User: A loop phenylalanine stands out on this target, a thermonuclease family protein from Actinomycetota. What lies around it, and how does the starting minibinder, 70 residues long, meet it? These are the sequences.
Target (possibly one domain of the protein): MSVGCSGNLTSQPENSPESAATMFGAGATVTEVVDGDTVVVQVAGRTERVRLIGIDTPEATGGFLPVECFGDEATAFAAALLPVGTEVRLTRDVEARDRYDRLLAYLHRSSDGLFVNLEIAAQGYAEALVIEPNTTHASAFYAAASVARNQGLGLWGHCGSADKVLK
Starting binder: QSEEEEEELIDMLLLLISMIFILIRLYARYVKNGNDEDDRKQLISFAKILIEEYEKFIKYYKKVKRKAKQ

Predicted starting complex, target first:
Amino acid sequence: MSVGCSGNLTSQPENSPESAATMFGAGATVTEVVDGDTVVVQVAGRTERVRLIGIDTPEATGGFLPVECFGDEATAFAAALLPVGTEVRLTRDVEARDRYDRLLAYLHRSSDGLFVNLEIAAQGYAEALVIEPNTTHASAFYAAASVARNQGLGLWGHCGSADKVLK
Amino acid sequence: QSEEEEEELIDMLLLLISMIFILIRLYARYVKNGNDEDDRKQLISFAKILIEEYEKFIKYYKKVKRKAKQ
């Protein structure tokens, strides 16, 4: 009964590091900005949802969670950085996908190298959110968010705090 | 240098470049606000973190260089 277990591991390419690595390094095209920390791209012939590592934008209108202060503004800011058709480069940290099967990625605009995740935090559209094991750039995200908070940029100046539910 | 090591070096450079753009904006704010003391403290504090990331890059670059010589 258990004799075939090890043999089947080599026949499961969808779960291999090689399969996830194909999504990273290939050019990707933005097809939708869902909200400030979630986008949809076309990459390696596939449509993929991408969760931006390092940040947590306030909840926007149209989701399942209560709308938070500056959520729609964060979505608009991300959309301005990433118009439909924008070419991006996806880079990974340790864990390539979350439990919802979204790609976990750092996004860099191909035209100018803009580190989109970091810029969203630096301009005050997100708090830093660093979740193990994806900690490679933790210090940079905390520093960018701290600059934005101390300067009262974006959500920090308008809302006073992150995660402020609108009523 | 292997292809993976070269990609890691490039990723570290992209981070450093991005942090430099943030530092430039901090400097511009500092000057615009008349060399404000709180802006100065933030500028220096951010520069320290940038230097720490640069030191990580240099350490990794030296590790890759030593490995290539062996």

Expert: That phenylalanine is the target's F115. Around it are loop residues D112, G113, L114 and H137, strand residues R89, T91 and H108, and helices offering L118, A122, A140, A143 and V147. The surface is therefore largely hydrophobic, with a positive charge at R89 and a negative one at E119. In the starting model, the binder's helix 1 sets L15 and S18 against F115, L14 against H108, M19 against A140, I22 against L118 and A122, and L26 against V147. D11 forms a salt bridge with R89, and R25 forms one with E119. Helix 2 adds Q42 against N150, F46 against A143 and V147, and I49 against S139 and A143. Structures and effects alike are computed by a prediction model; no experiment confirms them.

User: Take I22 on helix 1, which covers the target's L118 and A122, and E53 on helix 2, which only grazes S139. What do the mutations I22M and E53L do together?

Expert: The design ranks far lower than the baseline, which stays unchanged. The old contacts with L118, A122 and S139 can no longer be placed with confidence, and neither M22 nor L53 gains a reliable position. Both new side chains are hydrophobic, so the contacts alone don't explain so large a drop, and the pair can't be separated.

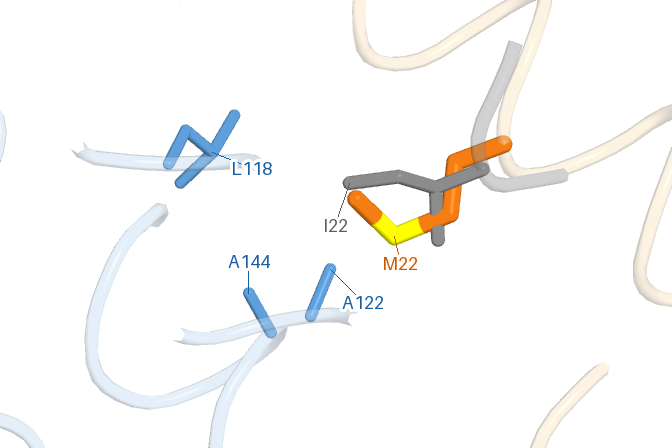
I22M laid onto the earlier design's pose, with the old side chain in gray, the new one in orange and the target's L118, A122 and A144 in blue. These views use one predicted model apiece and draw its polar contacts as dashes; the description keeps to bonds found in a majority of the models.

User: What about the hydrophobic group further along, with L26I on helix 1 and F46L and I49A on helix 2? The originals sit against V147, against A143 and V147, and against S139 and A143.

Expert: The complex is predicted to be strongly destabilized, so the baseline stands. None of the three replacements has a trustworthy placement against those target residues. A likely contributor is lost hydrophobic surface, since A49 is much smaller than isoleucine and L46 lacks the aromatic ring. The model doesn't say which mutation matters most.

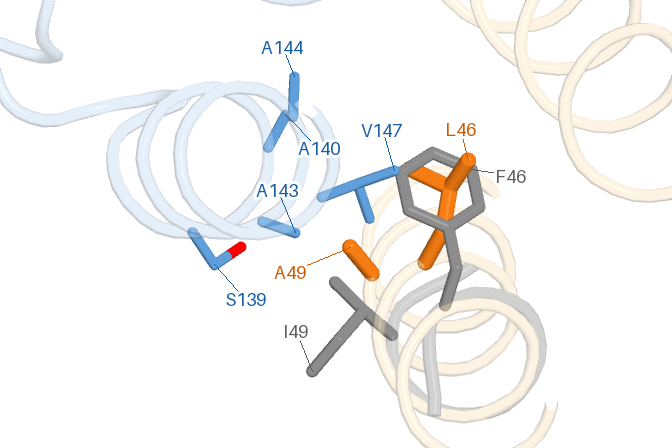
F46L and I49A beside the target's S139, A140, A143, A144 and V147.

User: Back near F115, L15 also touches H137 and A140. Suppose L15Y is combined with R29Q, at a position that lies against Q151, and with E53R?

Expert: The modelled interface deteriorates severely, and nothing is carried forward. Y15, Q29 and R53 all lack a dependable pose, so the earlier contacts with F115, H137, A140 and Q151 can't be counted on. Tyrosine is bulkier than leucine and brings a polar hydroxyl, which may suit this spot poorly, but the other two changes could be just as responsible.

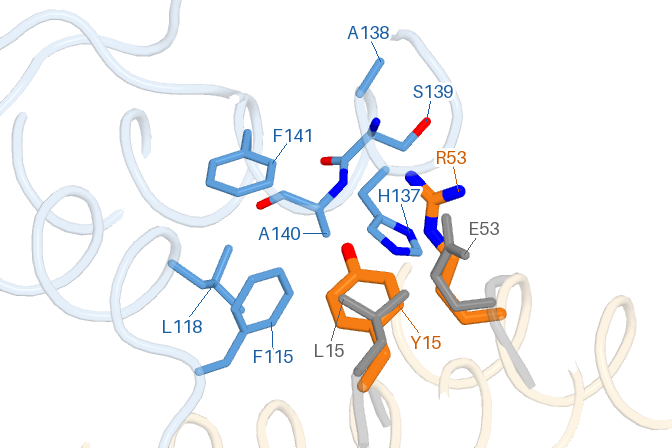
L15Y and E53R laid onto the earlier design's pose, near the target's F115, H137, S139 and A140.

User: S18 is a small polar residue against F115, and Q42 is a polar one against N150. How does the design fare with S18L and Q42L?

Expert: It ranks far lower, and the baseline is kept. Neither leucine settles into a confident position at F115 or N150. Leucine is considerably larger than serine, so crowding near F115 is one possible reason, though Q42L changes at the same time.

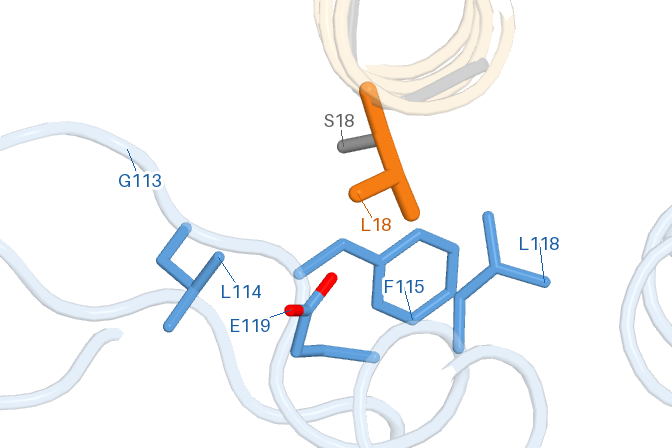
S18L laid onto the earlier design's pose, near the target's G113, L114, F115, L118 and E119.

User: I24 is on helix 1 but has no steady contact with the target. Does I24A matter?

Expert: Hardly: predicted binding is about the same, and the baseline is retained. A24 makes no steady target contact either. With nothing at the interface to lose, a smaller side chain here plausibly costs little.

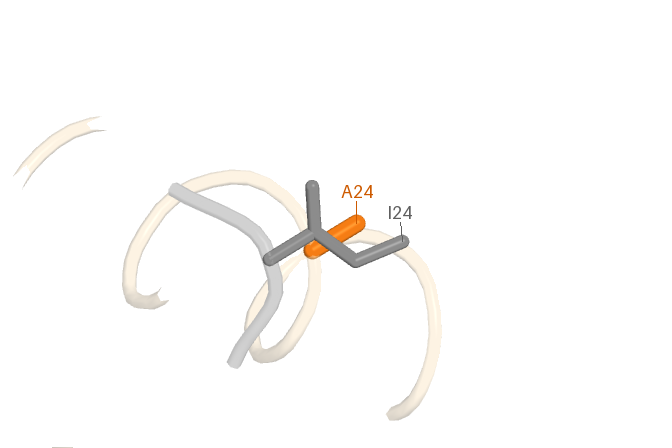
I24A, at a position with no target residue close enough to be drawn.

User: L14 rests against the target's H108. What if it becomes a histidine itself, L14H, alongside F46M on helix 2?

Expert: Binding is predicted to be badly impaired, so neither mutation is kept. H14 has no reliable pose at H108, nor does M46 at A143 and V147. Histidine is more polar than leucine, which may weaken the hydrophobic contact, but F46M could also account for the loss.

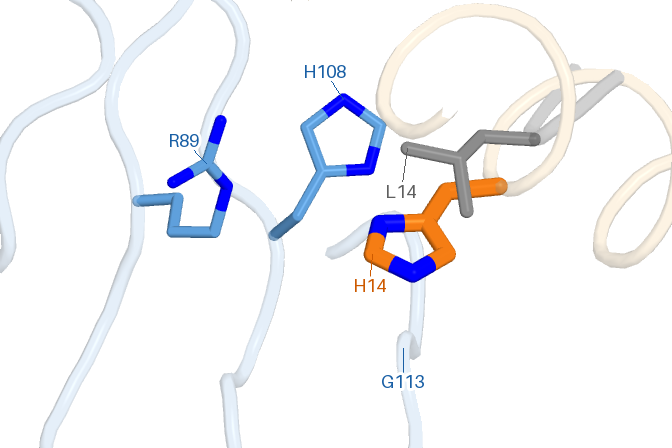
L14H near the target's R89, H108 and G113.

User: Then a larger aromatic at position 15: L15W, with F46L and E53D. Does the extra surface help against F115 and H137?

Expert: The predictions say no; this design ranks far below the baseline, which remains in place. W15 isn't confidently placed against F115, H137 or A140, and L46 and D53 are equally uncertain. Tryptophan may simply be too large here, though F46L and E53D prevent a firm reading.

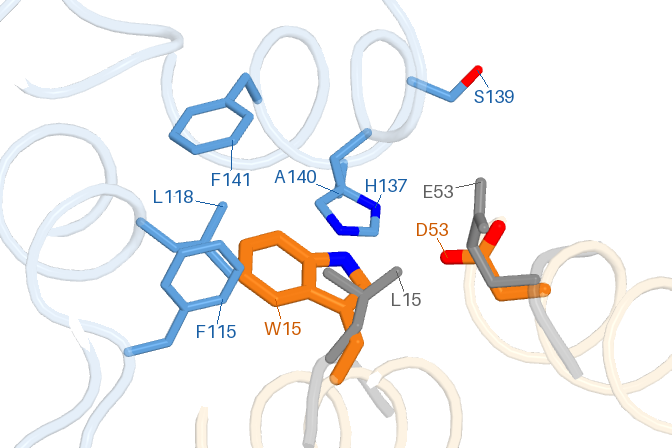
L15W and E53D laid onto the earlier design's pose, near the target's F115, H137, S139 and A140.

User: L14I is a subtler change at H108. It comes with M19E, where the methionine lies against A140. What follows?

Expert: The pair is expected to hurt a great deal, and the baseline doesn't move. I14 and E19 both lose a dependable placement. The more obvious suspect is E19, which puts a negative charge where a hydrophobic side chain met an alanine, but L14I isn't cleared by this result.

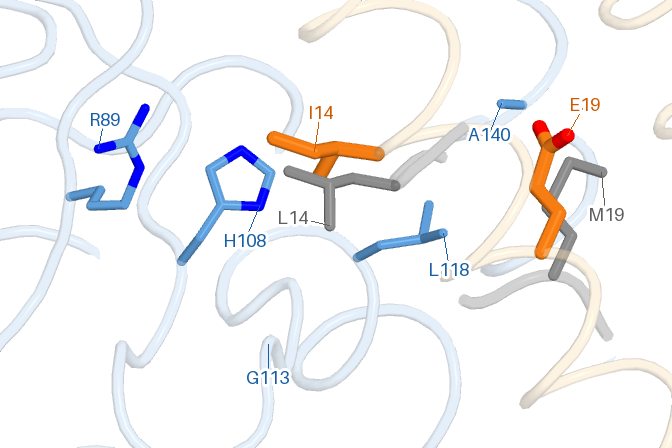
L14I and M19E near the target's R89, H108, G113, L118 and A140.

User: Keep position 19 hydrophobic, then, with M19L, and change L26, the neighbor of V147, with L26E?

Expert: The modelled interface again deteriorates sharply, leaving the baseline as it is. L19 can't be placed reliably at A140, nor E26 at V147. A charged glutamate is a poor match for hydrophobic V147, which is a plausible reason, while the share due to M19L stays unknown.

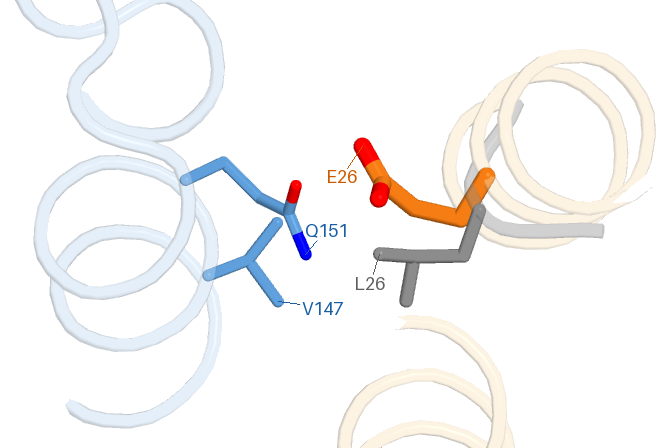
L26E near the target's V147 and Q151.

User: E8 lies in a run of glutamates at the start of helix 1, without a steady target contact. What does E8K do?

Expert: It ranks higher, and K8 joins the baseline. Neither E8 nor K8 makes a steady contact with the target, so the interface doesn't explain the gain. Relief of repulsion within that crowded negative stretch is one possibility.

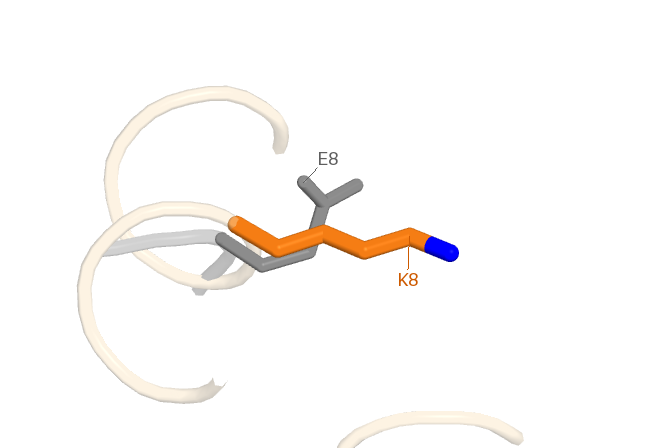
E8K, at a position with no target residue close enough to be drawn.

User: From that new baseline, try R25L, F46Y and E53F. R25 holds the salt bridge with E119, F46 faces A143 and V147, and E53 now brushes both S139 and A140.

Expert: The complex is predicted to be strongly destabilized, and the baseline with K8 is kept. L25, Y46 and F53 have no trustworthy poses. Leucine can't form a salt bridge with E119, so losing that charge pair is a reasonable suspect, but the design can't isolate it from the changes on helix 2.

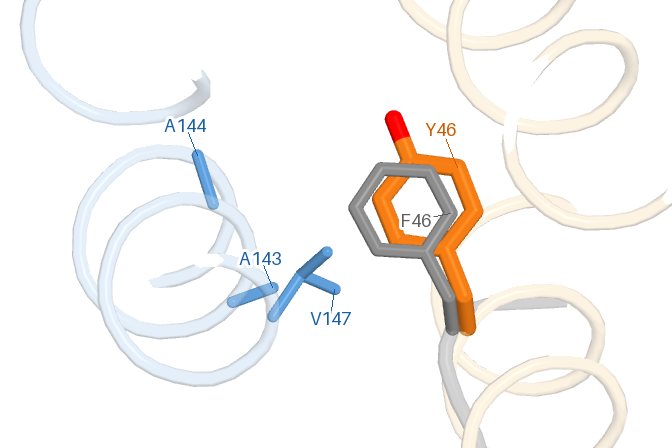
F46Y laid onto the earlier design's pose, near the target's A143, A144 and V147.

User: Here is another aromatic at 15: L15F, with R29L at Q151 and K56L on helix 2, where the lysine has no steady target contact. Is the outcome different?

Expert: No, the design ranks far lower and is set aside, yet this time the contacts stay readable. F15 keeps F115 and H137 and adds A140, L29 stays against Q151, and L56 just reaches T136. S18 gains a hydrogen bond to the backbone of G113, E53 gains one to H137, and I49 reaches A140. Meanwhile L14 loses H108 and F46 loses V147. Those losses may contribute, but the mixed contacts don't fully explain such a large drop.

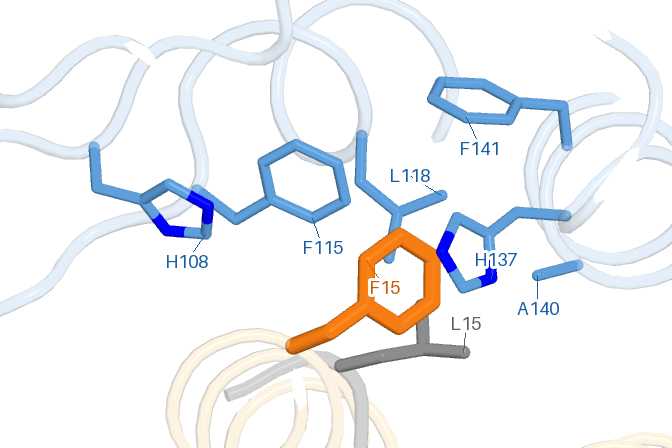
L15F near the target's H108, F115, L118, H137, A140 and F141.

User: Consider a polarity exchange: I17Q on helix 1, where the isoleucine has no steady target contact, and Q42I on helix 2, against N150. Which way does it go?

Expert: Predicted binding improves, and both mutations enter the baseline. Q17 forms hydrogen bonds to the backbone of D112 and G113, which isoleucine's side chain can't do. I42 still rests against N150, and S18 gains a hydrogen bond to the backbone of F115. The new polar contacts probably help, although the contribution of each mutation isn't separated.

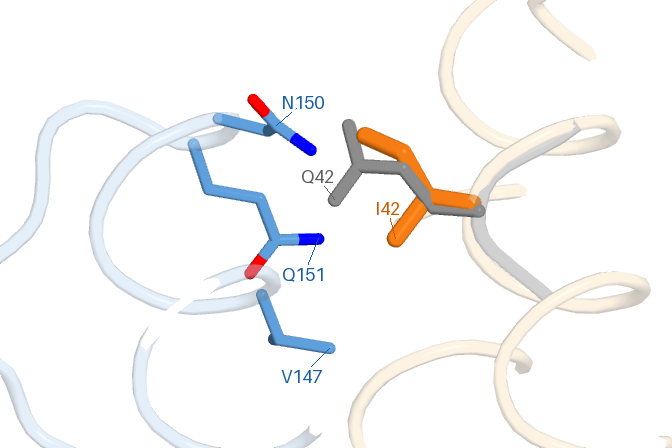
Q42I near the target's V147, N150 and Q151.

User: V64 is far along helix 2, with no steady target contact. What does V64A change?

Expert: Very little: the design ranks level with the baseline, which is left alone. A64 is also without a steady contact. Q17 loses its hydrogen bond to the backbone of G113 in this model, but that shift brings no clear change in the ranking.

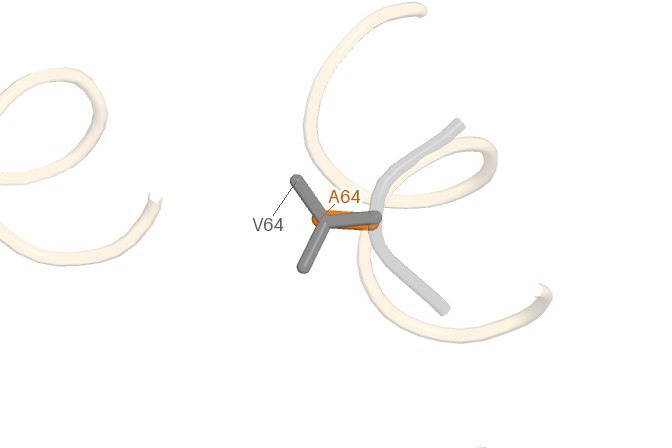
V64A, at a position with no target residue close enough to be drawn.

User: Next come I10E, where the isoleucine just grazes R89, S18G beside F115, and R29K at Q151. What is the combined effect?

Expert: The design ranks higher, and all three mutations are carried forward. E10 forms a salt bridge with R89, an opposite-charge match that plausibly helps. G18 gives up the hydrogen bond to the backbone of F115 and only skims F115 and L118, while K29 keeps its place against Q151. Elsewhere, Q17 settles against G113 but loses its backbone hydrogen bond there, F21 meets L114, and L15 leaves A140. The gain belongs to the set.

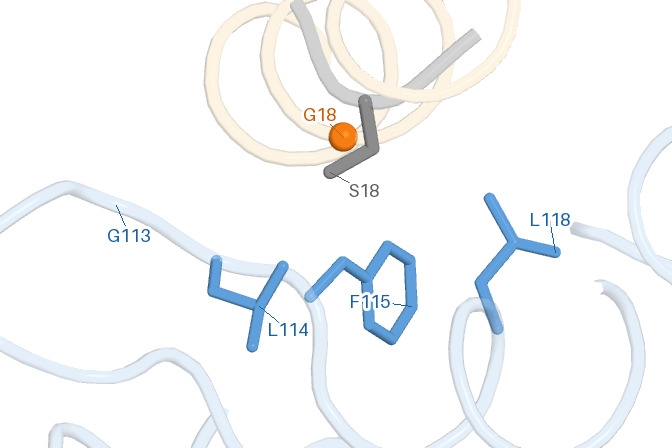
S18G near the target's G113, L114, F115 and L118.

User: Now F21 lies against D112 and L114. What happens with F21Q, paired with E5D in the stretch that has no steady target contact?

Expert: The predicted effect is close to neutral, so the baseline isn't replaced. Q21 keeps L114 and makes a hydrogen bond to the backbone of D112, which may offset the lost aromatic surface. D5 keeps the negative charge and still has no steady contact.

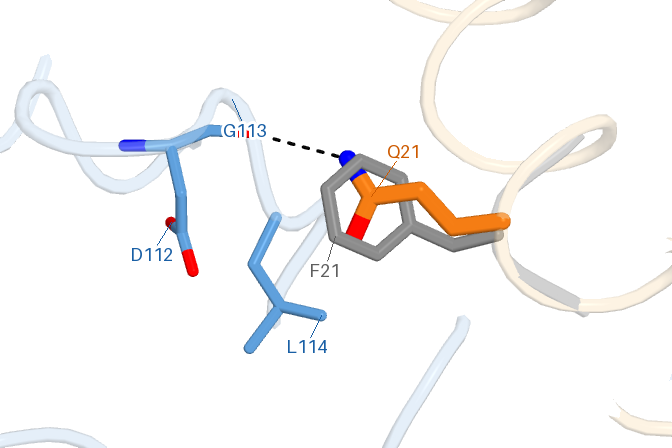
F21Q near the target's D112, G113 and L114.

User: What does L14G do on its own, removing the side chain that faces H108?

Expert: It is predicted to impair binding, clearly though not drastically, and L14 stays. G14 scarcely reaches H108 and F115. D11 gains hydrogen bonds to T91 and H137, but these don't make up for the change. Losing leucine's hydrophobic side chain is the likely reason, and here no other mutation clouds the reading.

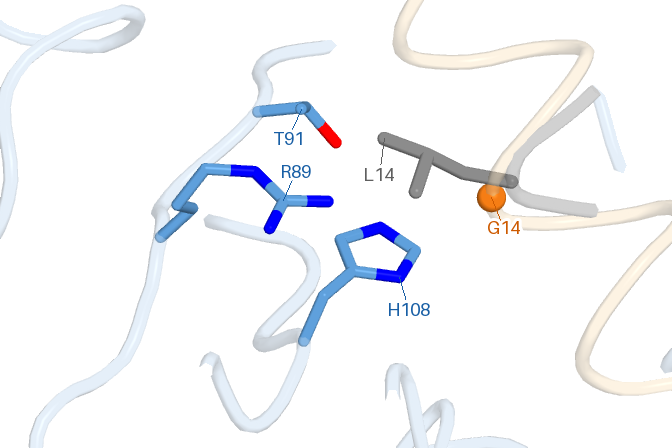
L14G near the target's R89, T91 and H108.

User: Which design stands best, and what does this target want from a binder?

Expert: The best is the baseline carrying E8K, I10E, I17Q, S18G, R29K and Q42I, which is predicted to bind far better than the start.
Best design: QSEEEEEKLEDMLLLLQGMIFILIRLYAKYVKNGNDEDDRKILISFAKILIEEYEKFIKYYKKVKRKAKQ

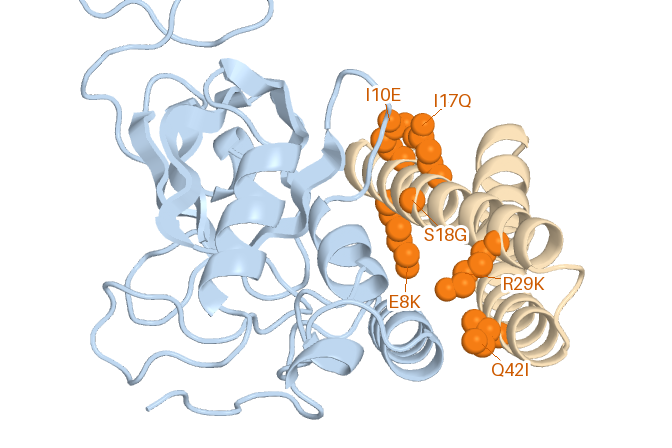
The whole final complex, with the target in pale blue, the binder in pale orange and the side chains that differ from the start as orange spheres.

User: And the general lessons?

Expert: The predictions favor a hydrophobic row on helix 1: L14 at H108, L15 at F115 and H137, M19 at A140, I22 at L118 and A122, and L26 at V147. F46 and I49 complete it from helix 2, against A143 and its neighbors. Only L14 has a change tested alone, and glycine there is worse. Elsewhere in the row, every substitution tried belongs to a losing combination, so keeping the originals is the cautious choice rather than a proven need. That includes larger aromatics at 15 and glutamate at 19 or 26.

Charge should match the target. E10 suits R89, and R25 suits E119, though both were changed only in company. At Q151, lysine appears in a winning set, while glutamine and leucine appear in losing ones. Near the 112 to 114 loop, a polar side chain at 17 can reach the backbone, and position 21 seems to accept either phenylalanine or glutamine. Position 18 appears to favor something small: glycine sits in a winning set and leucine in a losing one. At 42, isoleucine is compatible with a gain, so the failure of the leucine pair doesn't rule out hydrophobic residues there.

Away from the interface, I24A and V64A change little, yet E8K helps, so residues without target contacts still deserve attention. Above all, the predictions advise against disturbing several core contacts at once.